The chemical problem at this site was how to cover a small hydrophobic patch while accommodating the lysines and arginines around it. The target was a gamma-glutamylcyclotransferase AIG2-like domain-containing protein from Alphaproteobacteria, and its partner a 75-residue helical minibinder. All structures and outcomes here were predicted by a model, and none was measured.

Target sequence: MLYFGYGSNLNHNQMKKKRCVGSVFVQTAYLKDHDLSFCHPNKNNVFGYANVFKKKGSKVPGAVWKISKKHEKILDLYEQFPSIYIKDFFYLNKKKVMFYKMKLCTFKRPSCRYMNLIRIGYIDCQMNIEYLKNRMSHYKIPCKFKWKL

Starting binder: MEDYSKYSVLELARKLVAVRRAGNDPDAADDLVAAIINKVDDNGHPDKDEKIAQLMVKANKDGLSKYEEEFKKLD

Here is the predicted structure of the unmutated complex.
Amino acid sequence: MLYFGYGSNLNHNQMKKKRCVGSVFVQTAYLKDHDLSFCHPNKNNVFGYANVFKKKGSKVPGAVWKISKKHEKILDLYEQFPSIYIKDFFYLNKKKVMFYKMKLCTFKRPSCRYMNLIRIGYIDCQMNIEYLKNRMSHYKIPCKFKWKL
Amino acid sequence: MEDYSKYSVLELARKLVAVRRAGNDPDAADDLVAAIINKVDDNGHPDKDEKIAQLMVKANKDGLSKYEEEFKKLD
């Protein structure tokens, strides 16, 4: 099956070596009519995590992975499906692609450690780093990174 | 790195619920998820990842004590 990651699962070491050994990076894609946010539904949680919400005219860059049924179940554990994240789908070249989105989204600032995993993932995937910088500025995320193209 | 190999599935599940309720150590939560998956696979239950996911959701919502016997079956 195809899975679209837009957060820390952009990081190739995390996906290929840790969480989903044997998963295959297929390509980058855009999730149309969505924008990136950082949320957690539990107000007592210290950190927020990447989320997408519907926003007409916006798009979120991410990575498409080929994953097994075992990989999907592993991701469900990490994402706390269906308590925190739920599943949604879009079509890429007539192929169904799954992604996770939060059931409830209250803004919560991510840790700089988490943001660095995402930054490395943008580099790994050769994604537009200026998009990530723009979203960090918009959400006033204070992490200072050495940016490389 | 904490060595989780000495813990039972139930003990690992208790640790994971506690870490997730605190919400301040996401790296420990990730390591505990990996440890539970590996322990269950090593115990001869390689196709029970969905059952573990469902049990973890129930334990986090209702309290772990209600599901202790189900976790013990995975040891």
């Amino acid at each position: 099956m195809l899975y679209f990651g837009y957060g820390s699962n952009l990081n190739h070491n995390q996906m290929k070596k840790k969480r989903c050994v044997g998963s295959v990076f297929v390509q980058t894609a855009y999730l149309k009519d969505h924008d990136l946010s950082f949320c957690h539904p539990n107000k007592n949680n210290v950190f927020g995590y990447a989320n997408v919400f519907k926003k007409k005219g916006s798009k979120v860059p991410g990575a498409v992975w080929k994953i097994s049924k075992k990989h999907e179940k592993i991701l469900d554990l990490y994402e706390q499906f269906p308590s925190i994240y739920i599943k949604d789908f879009f079509y890429l070249n007539k192929k169904k692609v799954m992604f996770y989105k939060m059931k409830l989204c209250t803004f919560k600032r991510p840790s700089c450690r988490y943001m660095n995993l995402i930054r490395i993932g943008y580099i790994d995937c050769q994604m537009n780093i200026e998009y990530l910088k723009n979203r960090m500025s918009h959400y006033k995320i204070p992490c200072k990174f050495k940016w490389k193209l | 790195m904490e060595d989780y190999s000495k813990y039972s599935v139930l003990e690992l599940a208790r640790k994971l619920v506690a870490v997730r309720r605190a919400g301040n150590d996401p790296d420990a939560a990730d390591d505990l998820v990996a440890a539970i998956i590996n322990k269950v696979d090593d115990n001869g239950h390689p196709d029970k990842d969905e059952k573990i996911a469902q049990l973890m959701v129930k334990a986090n919502k209702d309290g772990l004590s209600k599901y202790e016997e189900e976790f013990k079956k995975l040891d």

Initially, the binder's second and third helices covered target Ile74, Leu77 and Tyr78, while its acidic residues paired with target Arg19, Lys70, Lys73 and Arg113. Below, residues belong to the binder unless assigned to the target.

## Mutant 1

Aspartate went in place of Pro46, a loop residue that grazed target Lys70. Carrying it, the binder was predicted to match the starting design, which was retained. The aspartate also only grazed the lysine, probably too loosely for its charge to matter.

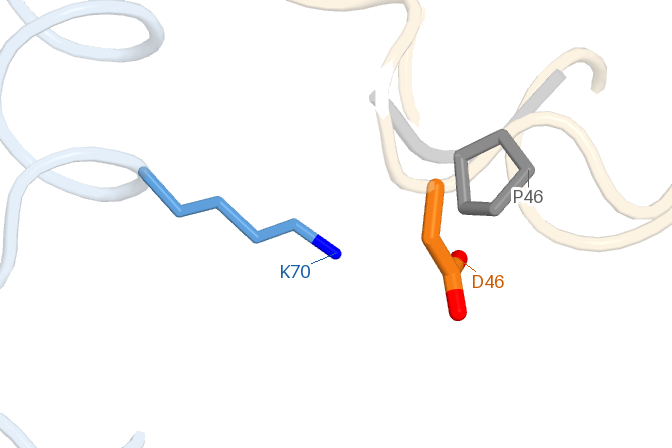
Aspartate (orange) in place of Pro46 (gray), near target Lys70 (blue). These views use one predicted model apiece and draw its polar contacts as dashes; a bond that most other predictions lack is treated as absent in the text.

## Mutant 2

Arginine in place of Glu50 reversed a charge in helix 3 that packed and paired with target Lys73. This amounted to a neutral edit for predicted binding and was dropped. Arginine kept the packing without the salt bridge, suggesting that the bridge contributed little.

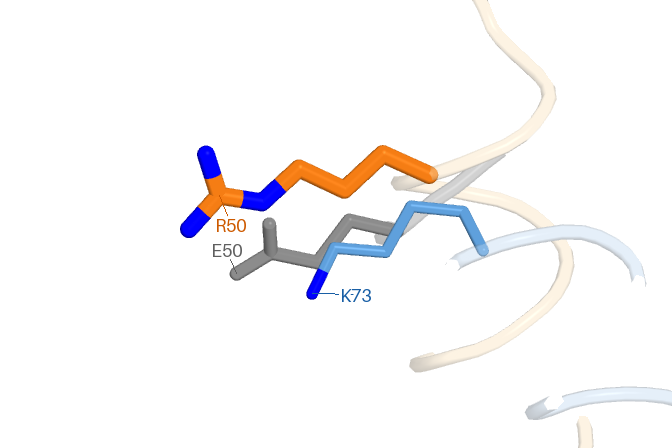
Arginine in place of Glu50, beside target Lys73.

## Mutant 3

Threonine went in place of Asp49, which brushed target Lys70, Lys73 and Ile74 from helix 3. Binding was expected to increase, and this became the best design so far. Threonine settled against target Lys73 and Ile74, its methyl group plausibly suiting their hydrocarbon surfaces better than a carboxylate.

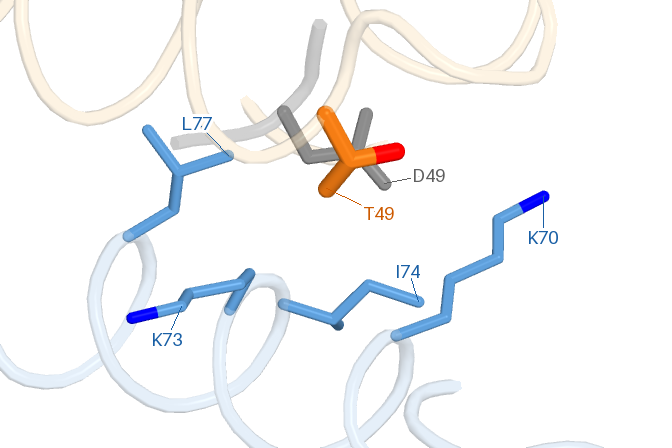
Threonine in place of Asp49, with target Lys70, Lys73, Ile74 and Leu77.

## Mutant 4

Serine in place of Thr49 removed that methyl beside target Lys73 and Ile74. The mutant looked like a far worse binder in the model. The binder shifted and made contacts elsewhere, but serine reached only the lysine, so the methyl probably helped seat helix 3 against the isoleucine.

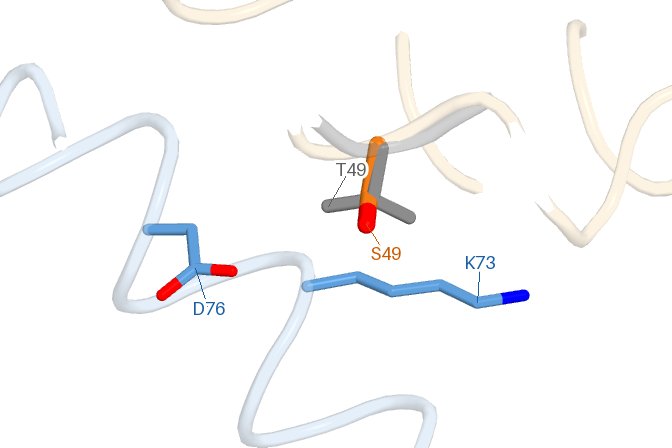
Serine in place of Thr49, near target Lys73 and Asp76, with the old binder superposed on the new pose.

## Mutant 5

Glutamine went in place of Glu50, which now simply rested against target Lys73. With it, the binder formed a weaker predicted interaction than the best design so far. Glutamine made the same contact, leaving the loss unexplained.

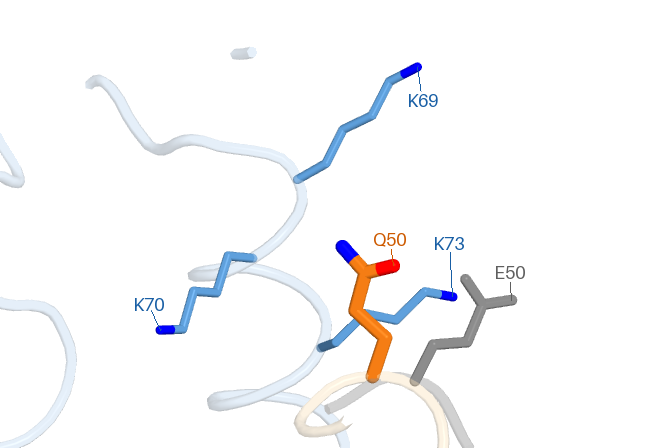
Glutamine in place of Glu50, with target Lys69, Lys70 and Lys73.

## Mutant 6

Lysine went in place of Ile52, a helix 3 residue lying against target Leu77. This was a downgrade to computed binding. Lysine found no lasting partner, and although Val57 reached target Phe81, Thr49 and Ala53 each lost a contact. A charged side chain presumably made a poor cover for the leucine.

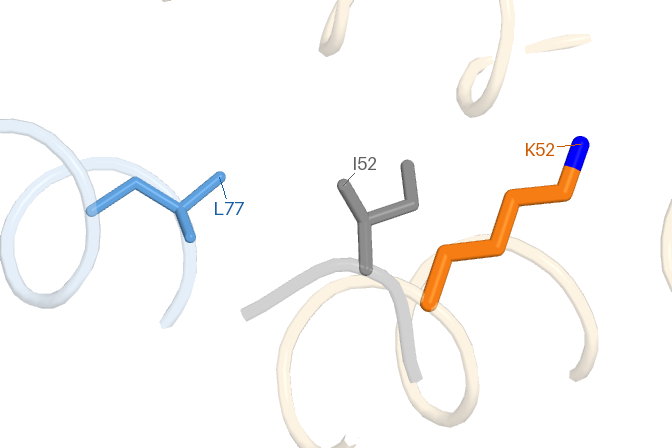
Lysine in place of Ile52, near target Leu77.

## Mutant 7

Threonine went in place of Arg20, which reached from helix 1 to hydrogen-bond with the backbone of target Leu77 and lean on target Gln80. Binding was expected to fall sharply. The model could not place the binder reliably, and threonine was probably too short to span the gap.

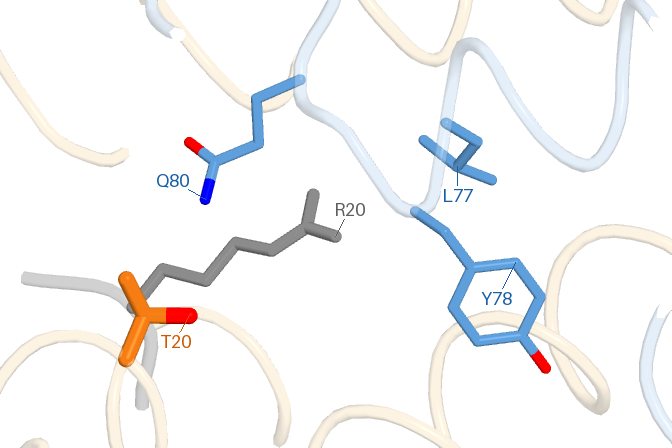
Threonine in place of Arg20, with target Leu77, Tyr78 and Gln80.

## Mutant 8

Glutamate in place of Arg20 altered the same link to target Leu77 and Gln80. The modelled mutant looked like a much poorer binder, again without a dependable pose. Glutamate cannot donate a hydrogen bond to a backbone carbonyl, so this position seemed to need both reach and a donor.

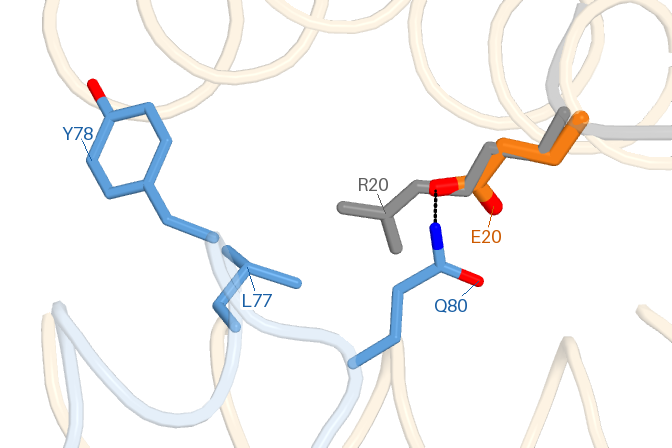
Glutamate in place of Arg20, with target Leu77, Tyr78 and Gln80.

## Mutant 9

Threonine went in place of Gly23, a loop residue hydrogen-bonded to target Val46, backbone to backbone. Carrying it, the binder had a far weaker predicted interaction. That bond vanished and the binder moved, picking up contacts with target Tyr49, Leu77 and Arg113. The loop may have needed a conformation that a branched residue disfavors.

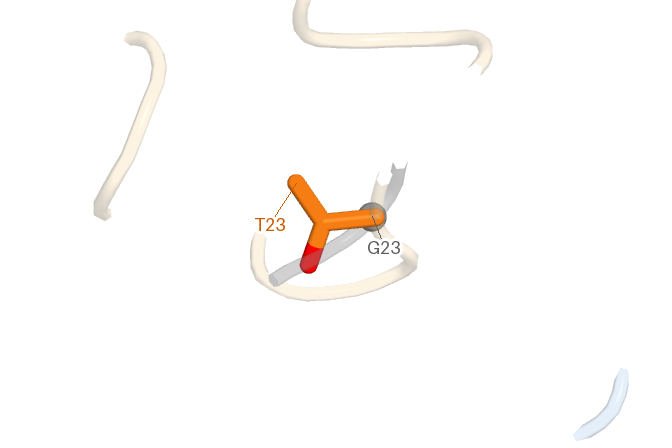
Threonine in place of Gly23, with the old binder superposed on the new pose.

## Mutant 10

Glutamate went in place of Pro26, which sat against target Phe47 early in helix 2. The prediction was a large downgrade, with no trustworthy pose. Losing proline's ring against the aromatic face may have mattered in this background.

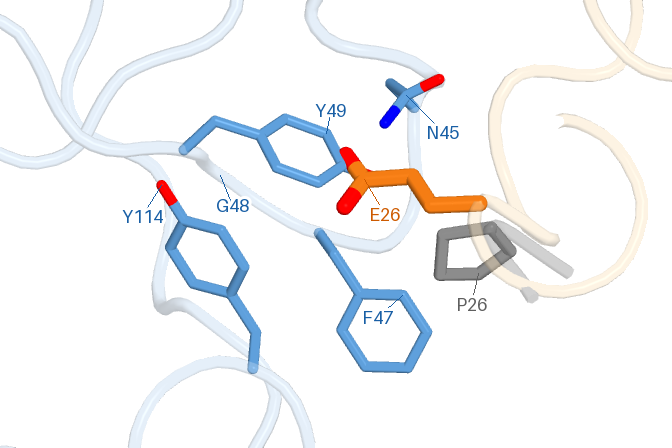
Glutamate in place of Pro26, superposed on the earlier pose, with target Asn45, Phe47, Gly48, Tyr49 and Tyr114.

## Mutant 11

Arginine went in place of Ile37, which covered target Ile74 and Leu77 from helix 2. Expected binding dropped steeply, and the binder's placement became uncertain. These aliphatic residues probably offered a bulky cation nothing in exchange for shedding its water.

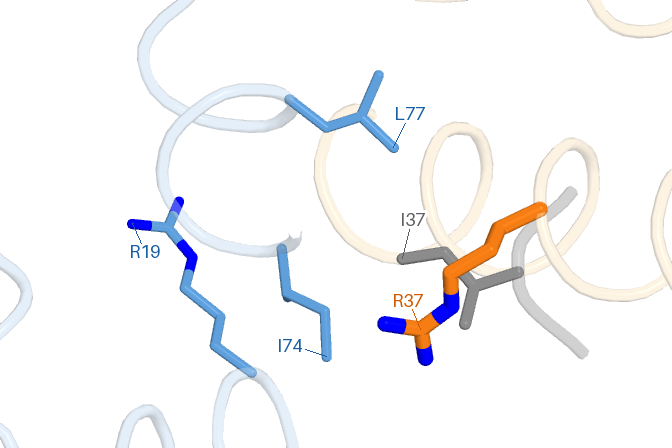
Arginine in place of Ile37, with target Arg19, Ile74 and Leu77.

## Mutant 12

Leucine went in place of Asn24, a loop residue touching target Val46. This looked like a worse binder in the prediction. The pose changed and leucine held no steady contact, suggesting that loop geometry mattered more than added hydrophobicity.

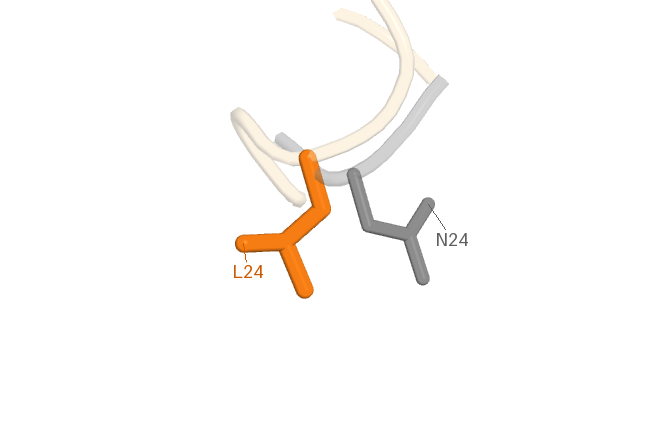
Leucine in place of Asn24, with the old binder superposed on the new pose.

## Mutant 13

Glycine in place of Glu50 removed the side chain lying against target Lys73. With this edit, the predicted interaction was far stronger, and Gly50 joined Thr49 in the best design so far. Glycine scarcely touched the lysine, so contacts did not explain the gain. Relief of crowding was possible, since neither arginine nor glutamine had helped.

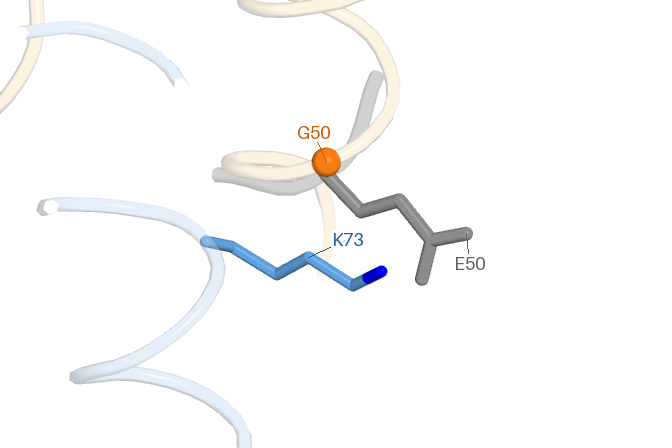
Glycine in place of Glu50, beside target Lys73.

## Mutant 14

Aspartate went in place of Ala34, which skimmed target Tyr78 from helix 2. The edit was neutral for computed binding and was not kept. Aspartate remained peripheral, probably explaining the tolerance, while Ala53 gained contact with target Asp76 and Val57 with target Ser83.

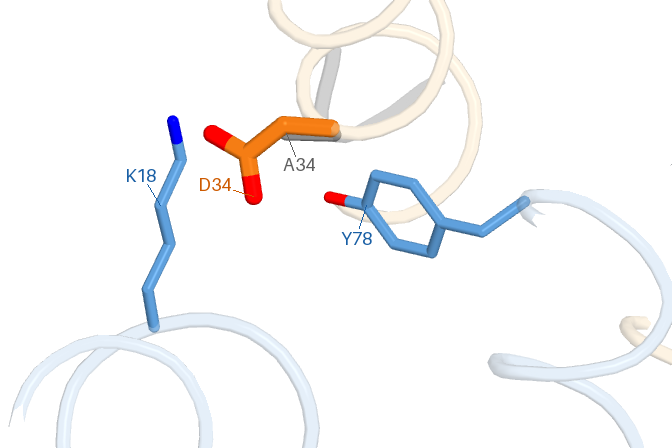
Aspartate in place of Ala34, with target Lys18 and Tyr78.

## Mutant 15

Serine went in place of Asp30, a helix 2 residue that formed a salt bridge with target Arg19 and touched target Tyr78. Binding was expected to decrease greatly, and no reliable pose emerged. A neutral hydroxyl presumably could not replace the charge pairing.

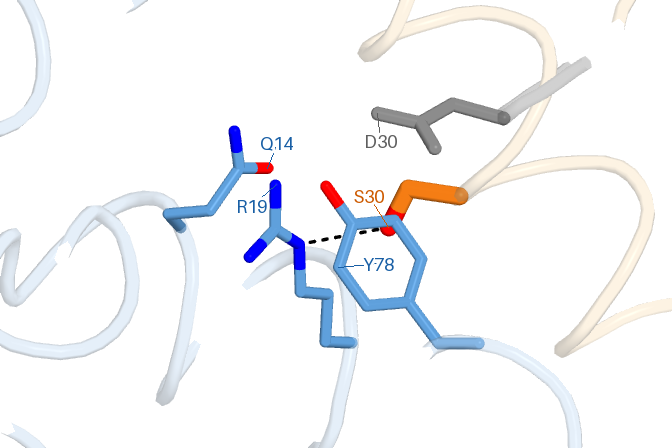
Serine in place of Asp30, with target Gln14, Arg19 and Tyr78.

## Mutant 16

Glutamate in place of Pro26, the neighbor of target Phe47, returned with Gly50 now present. The modelled mutant looked neither better nor worse than the best design so far, and proline stayed. Glutamate lay against target Phe47, Tyr49 and Arg113 and hydrogen-bonded to target Tyr49 and Ser111. Other gains included a salt bridge from Asp30 to target Arg113, but Gly23 lost its backbone bond, perhaps offsetting them. The cost of this edit apparently depended on the rest of the binder.

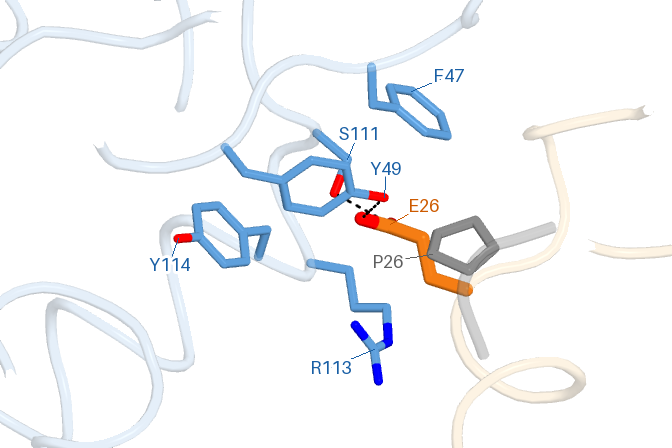
Glutamate in place of Pro26, with target Phe47, Tyr49, Ser111, Arg113 and Tyr114.

## Mutant 17

Lysine went in place of Val57, which met target Pro82 from helix 3. Carrying it, the binder formed a much weaker computed interaction. The contact survived and so gave no explanation, although placing a charge against that nonpolar ring may have been costly.

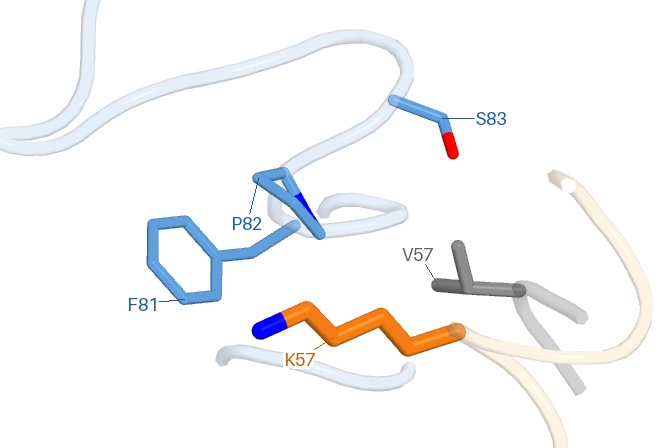
Lysine in place of Val57, with target Phe81, Pro82 and Ser83.

## Mutant 18

Alanine went in place of Met56, a helix 3 residue resting on target Leu77. This was an upgrade to predicted binding and was carried forward. Alanine hardly reached the leucine, but Ala53 gained target Asp76, and Val57 exchanged target Pro82 for target Gln80 and Ser83. Less bulk probably let the helix settle more favorably.

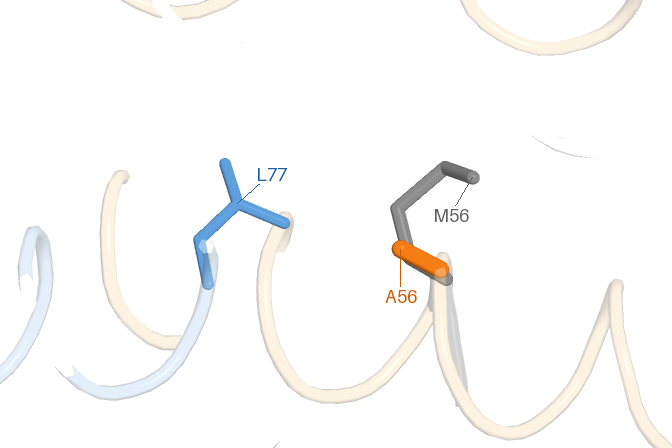
Alanine in place of Met56, near target Leu77.

## Mutant 19

Alanine went in place of Val33, which contacted target Leu77 and Tyr78 from helix 2. Binding was expected to fall far below that of the best design so far. Alanine retained only the leucine, and the binder shifted, gaining contacts around target Ile74 and Leu77 but releasing target Val46 and Phe47. Valine's branches likely kept the interface in register.

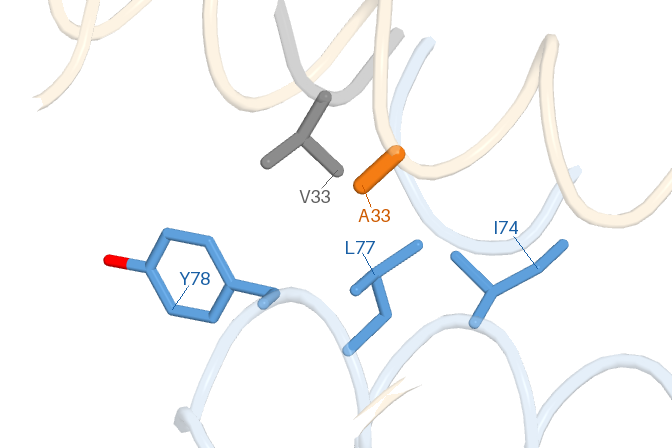
Alanine in place of Val33, with target Ile74, Leu77 and Tyr78.

## What the target favored

The overall best design carried threonine in place of Asp49, glycine in place of Glu50 and alanine in place of Met56. It was predicted to bind far better than the start, with a confidently modelled interface.

Final binder: MEDYSKYSVLELARKLVAVRRAGNDPDAADDLVAAIINKVDDNGHPDKTGKIAQLAVKANKDGLSKYEEEFKKLD

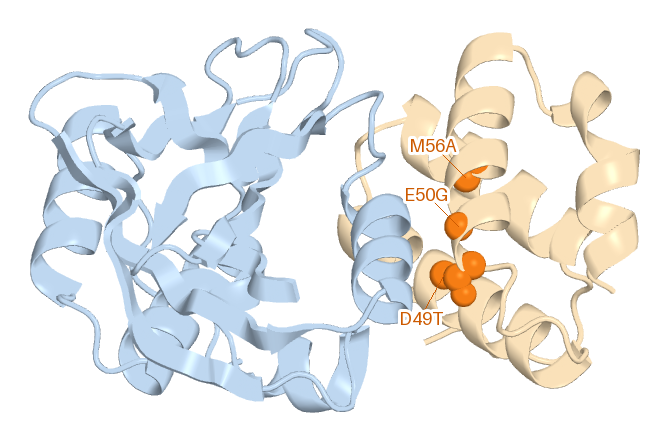
The final complex, with the target pale blue, the binder pale orange and the changed side chains as orange spheres.

The predictions favored branched hydrophobic residues at binder positions 33, 37 and 52, covering the patch formed by target Ile74, Leu77 and Tyr78. Around this core, they favored a long hydrogen-bond donor at 20, a carboxylate at 30 facing target Arg19, and Gly23 and Asn24 against target Val46. Proline was the safer choice at 26, where glutamate was tolerated in only one background.

All the predicted gains came from helix 3, with threonine at 49 and small residues at 50 and 56. The predictions argued against positive charge at 37, 52 or 57, against trimming Val33 or Thr49, and against branched, more hydrophobic replacements in the loop at 23 and 24.